Mutations in a minibinder modelled against a bacterial HPr domain-containing protein

The target was a bacterial HPr domain-containing protein.

Target sequence: MQDSVTRKYVILLDAGVHVRTALTISKLSEKFESKLFIGKDGEEISFDSPLGLLTLGISKGDEISVRIQGVDSLELARAFDKLVEENFGE

Starting binder sequence: SSSAIQAEARRERRRVRRRYRKRYEKILNDYIRELEESGGENADEIAEKYNRRLNRAYRQERRLLREIARAAA

All structures were computed, and each effect on binding was judged from how a predicted interface scored, not from measurement.

The first variant combined R17A, R21F, L54S and Y58Q. Binder Arg17 had formed a salt bridge with target Glu43, Arg21 had contacted target Leu51 and Thr55, and Leu54 had met target His18. Binder Tyr58 had rested on target Gly57 and hydrogen-bonded to the target's Leu54 backbone. The variant ranked far worse. No reliable complex emerged, and no single mutation could be blamed.

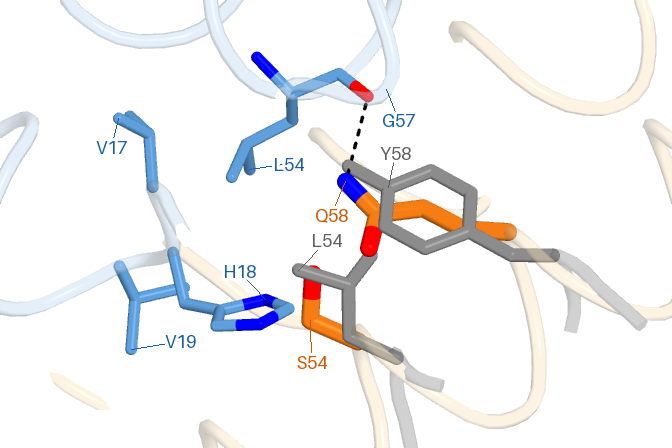
Y58Q and L54S near target His18, Leu54 and Gly57, with old side chains gray, new ones orange and target residues blue. Each close-up shows one of several predicted models, with close polar atoms joined by dashes; some don't hold up in repeat predictions, and the text doesn't count them.

A47L enlarged a binder alanine lying against target Arg20. The modelled interface deteriorated sharply. The binder could not be placed with confidence, so its surroundings in this design may have left little room for leucine.

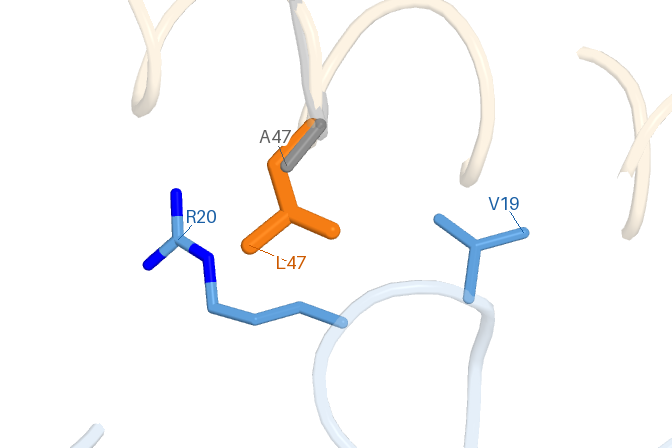
A47L, overlaid on the starting pose, near target Val19 and Arg20.

Y24V and N51M replaced binder Tyr24, which grazed target Leu51 and Thr55, and Asn51, which contacted target His18. The pair ranked far worse and gave no dependable pose. Valine's poor fit to helices or the loss of a polar group beside histidine could have contributed.

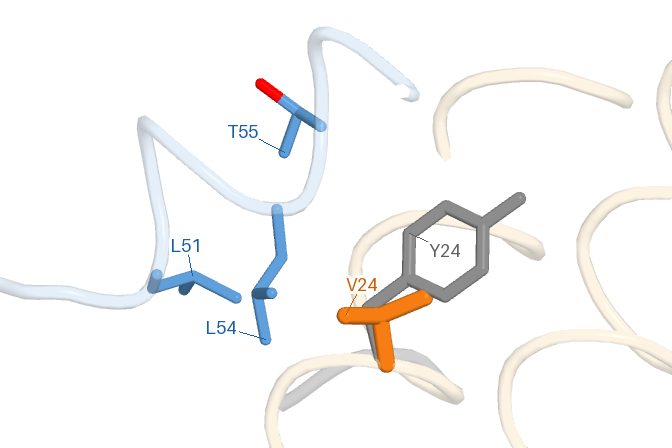
Y24V, overlaid on the starting pose, near target Leu51, Leu54 and Thr55.

Y31L accompanied A47E. Binder Tyr31 had covered target Val19, Arg20 and Leu23, while Ala47 adjoined that same arginine. A large deterioration followed, leaving the binding mode uncertain. Leucine may have covered less surface than the ring, although its effect was not isolated.

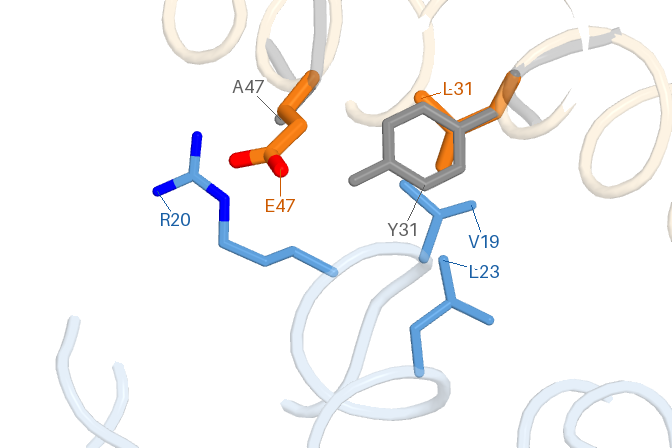
Y31L and A47E, overlaid on the starting pose, near target Val19, Arg20 and Leu23.

Y58N shortened the binder residue that met target Gly57 and the Leu54 backbone. It ranked worse. Asparagine only brushed those residues, the hydrogen bond disappeared, and binder Ala47 lost its packing on target Arg20. Tyrosine probably suited this site because its ring could lie over glycine while its hydroxyl reached the backbone.

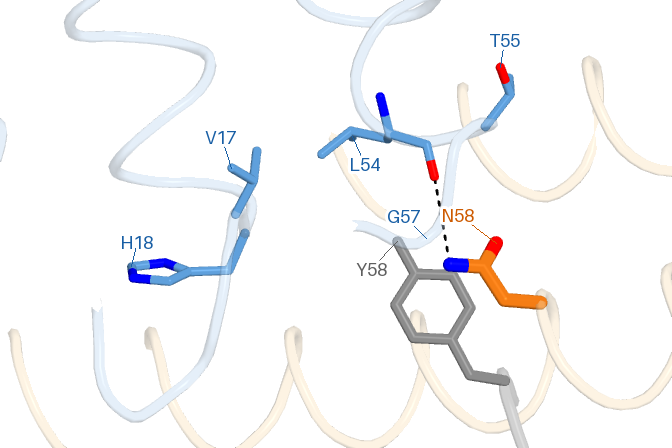
Y58N near target Leu54, Thr55 and Gly57.

The next variant carried R21V, I27M, Y31W and Y50H. Binder Arg21 had contacted target Leu51 and Thr55, Tyr31 had spanned target Val19, Arg20 and Leu23, and Ile27 and Tyr50 had skimmed target Val19. The modelled interface deteriorated greatly. Without a credible pose, the cause remained unresolved.

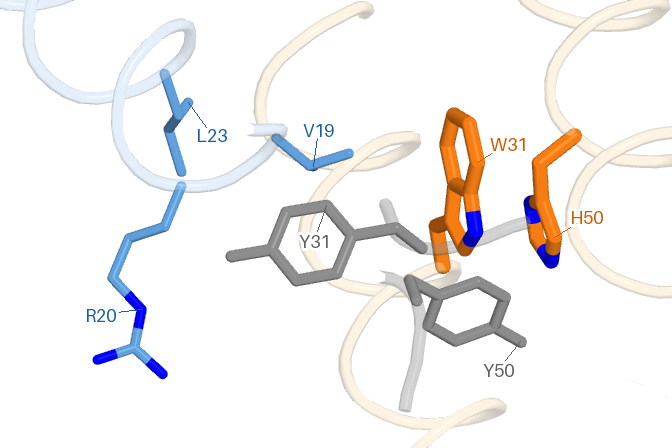
Y31W and Y50H near target Val19, Arg20 and Leu23.

R17H, E25A, L28M and D44N were made together. Binder Arg17 and Asp44 had formed salt bridges with target Glu43 and Arg20, respectively. Binder Glu25 had touched target Leu51, and Leu28 had nestled among target Val19, Pro50, Leu51 and Leu54. This set ranked far worse, with no reliable docking. Lost charge pairing and altered hydrophobic packing were both plausible causes.

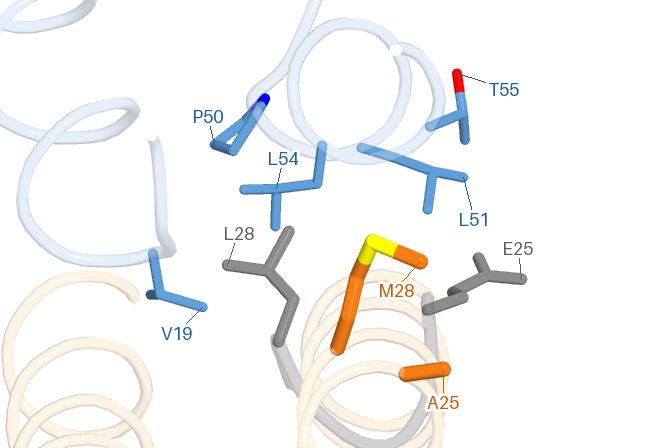
L28M and E25A near target Val19, Pro50, Leu51 and Leu54.

A43E replaced a binder alanine whose backbone hydrogen-bonded to target Arg20. The modelled interface improved, and this variant became the current lead. The backbone bond persisted, and binder Asn51 gained a hydrogen bond to target His18. Extra negative charge near the arginine probably helped, although the glutamate formed no salt bridge in this model.

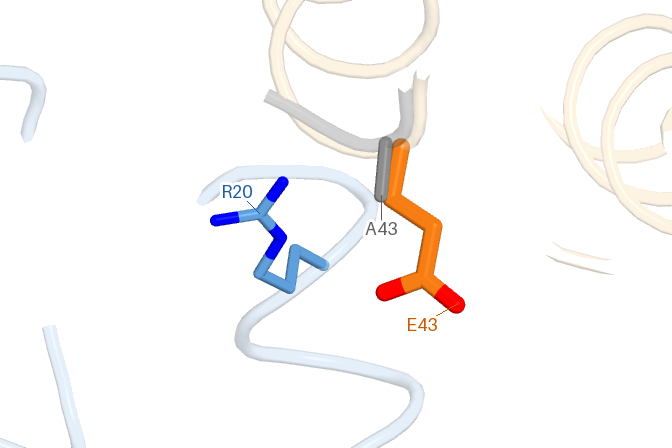
A43E near target Arg20.

Y24L was paired with L28I. In the current lead, binder Tyr24 contacted target Thr55, and Leu28 contacted target Pro50, Leu51 and Leu54. The result ranked far worse. Ile28 kept those partners, Leu24 reached target Leu51, Leu54 and Thr55, and binder Tyr20 met target Thr55. However, hydrogen bonds from binder Asn51 and Tyr58 to the target vanished, suggesting that repacking the first helix had disturbed the second.

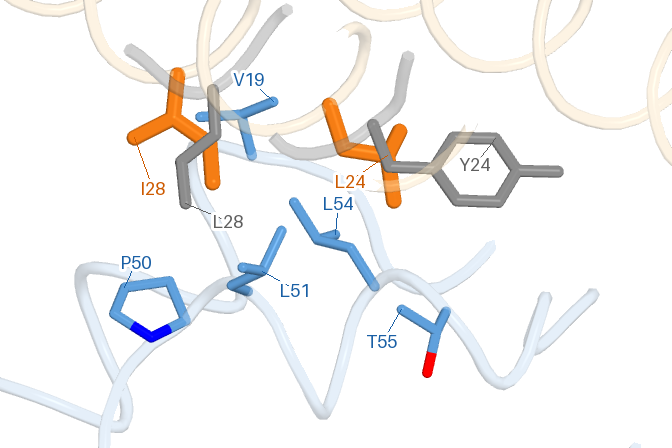
L28I and Y24L near target Pro50, Leu51, Leu54 and Thr55.

L54I and N55Y changed binder Leu54, which lay against target His18, and Asn55, which had no consistent target partner. The modelled interface deteriorated severely, and no trustworthy pose remained. Isoleucine's branching or tyrosine's bulk may have crowded the target's His18 loop.

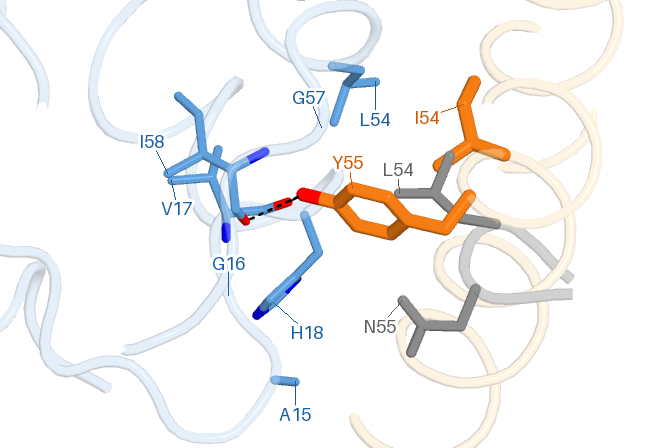
L54I and N55Y near target Ala15, His18 and Gly57.

Y20L and Y50S removed binder Tyr20, which lacked a stable target contact, and Tyr50, which grazed target Val19. This variant ranked better and became the current lead. Neither new side chain added contacts. Instead, binder Glu43 traded its backbone bond for packing and a salt bridge with target Arg20, and Leu28 shifted from target Leu54 to Leu23. Binder Asn51 lost a hydrogen bond to the target's Val19 backbone. Smaller side chains may have let the helices settle differently.

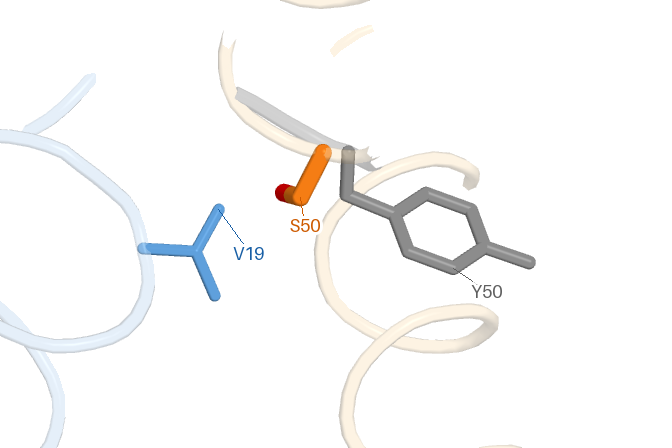
Y50S near target Val19.

Y24L was next combined with I27P. Binder Tyr24 had rested on target Thr55, and Ile27 had lightly touched target Val19. The combination ranked far worse. Leu24 met target Leu54, Pro27 made no lasting contact, and Leu28 left target Leu23. Binder Arg17 and Leu20 reached target Thr55, while Arg13 paired with target Glu43. Proline, which lacks a backbone amide hydrogen, probably distorted the first helix.

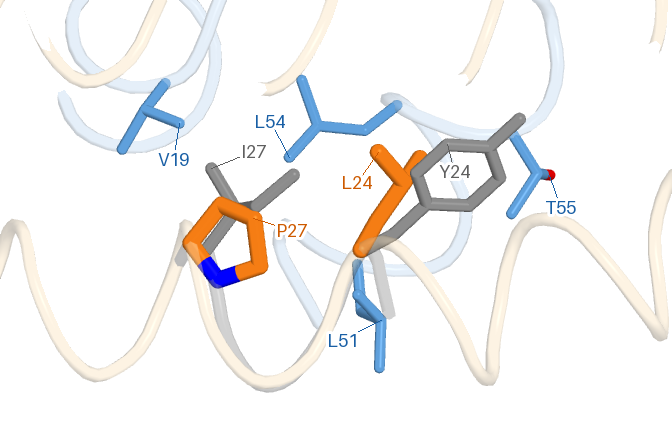
Y24L and I27P near target Val19, Leu54 and Thr55.

Another variant joined R17A, D44F, N51E and Y58L. Binder Arg17 now lacked a regular partner, but Asp44 paired with target Arg20, Asn51 hydrogen-bonded to target His18, and Tyr58 met target Gly57 and the Leu54 backbone. The modelled interface deteriorated steeply, leaving no convincing complex. Altering several polar contacts at once was a likely cause.

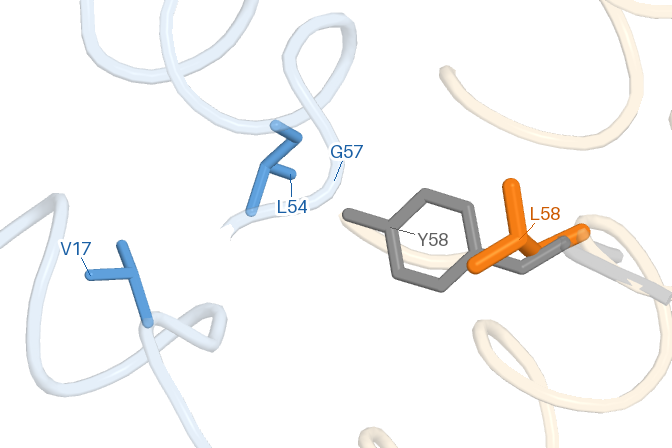
Y58L, overlaid on the current lead's pose, near target Val17, Leu54 and Gly57.

R17K, Y24L, A47L and N55A followed. Binder Tyr24 had contacted target Thr55, Ala47 had only brushed target Arg20, and Arg17 and Asn55 had no persistent partners. The variant ranked better and was carried forward as the current lead. Leu24 covered target Leu54 and Thr55, Leu47 lay against target His18 and Arg20, and Leu28 regained target Val19. Lys17 and Ala55 stayed clear, while binder Tyr31 and Asp44 lost their interactions with target Arg20. Broader hydrophobic packing may have outweighed those losses, though no mutation was isolated. Both leucines had appeared in poorer variants, so their value probably depended on neighboring residues.

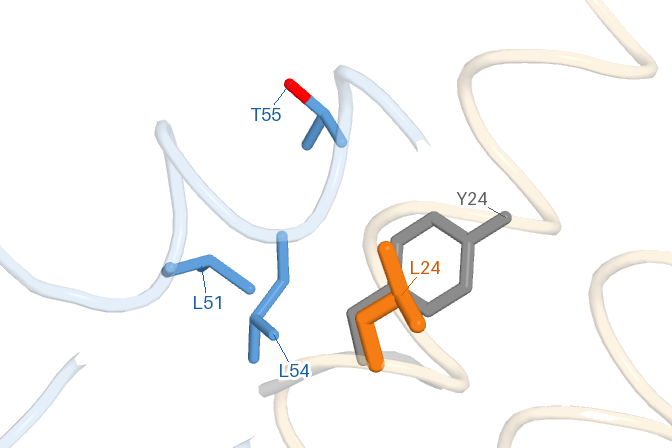
Y24L near target Leu51, Leu54 and Thr55.

L28D introduced a charge where binder Leu28 sat among target Val19, Leu23, Pro50 and Leu51. It ranked far worse, and the model found no reliable pose. Burying a carboxylate in this nonpolar patch would be costly, which probably explained the result.

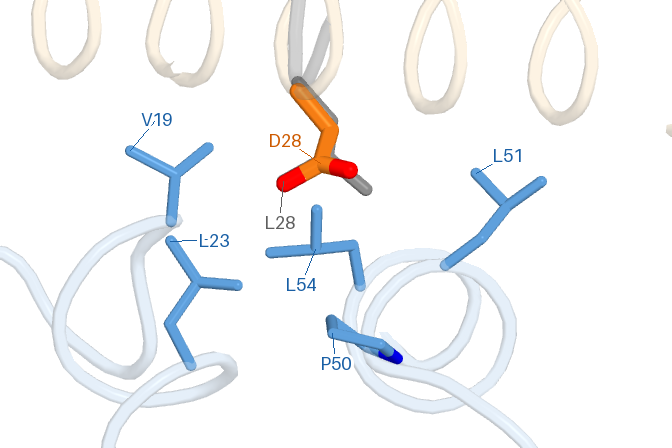
L28D, overlaid on the current lead's pose, near target Val19, Leu23, Pro50 and Leu51.

Q60E and E67A altered binder residues with no sustained target contact. The ranking was essentially unchanged, and the current lead was retained. The replacements also made no steady contacts, consistent with positions outside the interface.

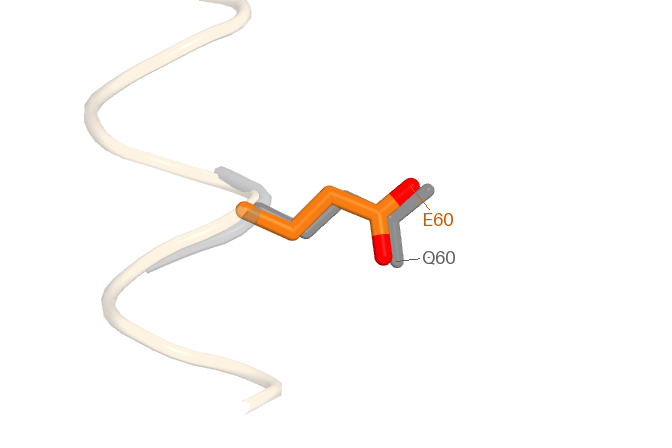
Q60E, with no target residue close enough to be drawn.

L24Y and L47A restored starting residues alongside Y58Q and I68V. Binder Leu24 had covered target Leu54 and Thr55, Leu47 had met target His18 and Arg20, and Tyr58 had engaged target Gly57 and the Leu54 backbone. Binder Ile68 had no steady partner. The modelled interface deteriorated greatly. Tyr24 retained only target Thr55, Ala47 just grazed target Arg20, Leu28 left target Val19, and Val68 stayed clear. Gln58 kept the backbone bond but lost target Gly57. Binder Asp44 paired with target Arg20 and Asn51 hydrogen-bonded to target His18, but these polar gains apparently could not offset the lost packing.

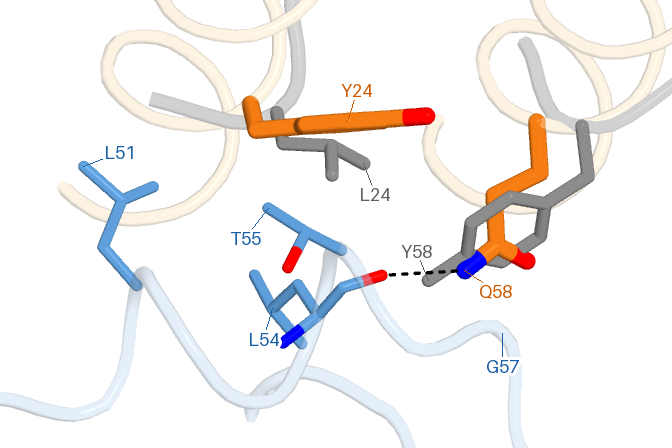
L24Y and Y58Q near target Leu54, Thr55 and Gly57.

The best design overall carried R17K, Y20L, Y24L, A43E, A47L, Y50S and N55A. It ranked far better than the start, with a confidently predicted interface.

Final binder sequence: SSSAIQAEARRERRRVKRRLRKRLEKILNDYIRELEESGGENEDEILEKSNRRLARAYRQERRLLREIARAAA

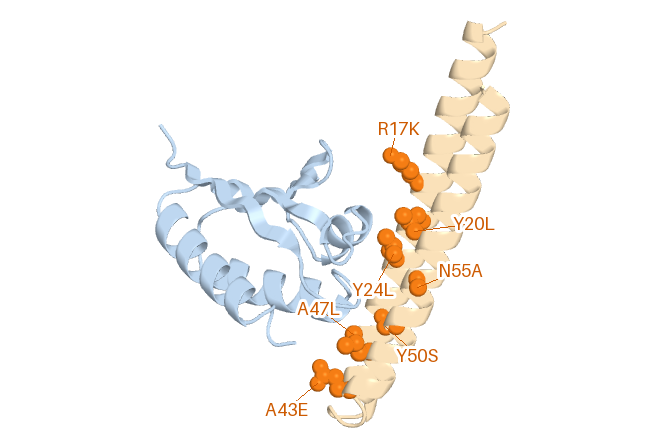
The final complex, with the target pale blue, the binder pale orange and side chains that differ from the start as orange spheres.

The predictions favored hydrophobic coverage of the target's helical patch, edged by polar contacts. On the binder's first helix, Leu28 sat against target Val19, Leu23, Pro50 and Leu51, supported by Tyr31, Ile32 and Leu24, while the long side chains of Arg21 and Glu25 flanked target Leu51. On the second helix, the models favored an acidic residue at position 43 facing target Arg20, and tyrosine at 58 for both packing on target Gly57 and bonding to the neighboring backbone. Binder Leu47, Asn51 and Leu54 surrounded target His18. Leucines at 24 and 47 were favored only in combination with other mutations, including smaller residues at 20 and 50. The predictions argued against a charge at 28, a short side chain at 58 and, less directly, proline within the first helix.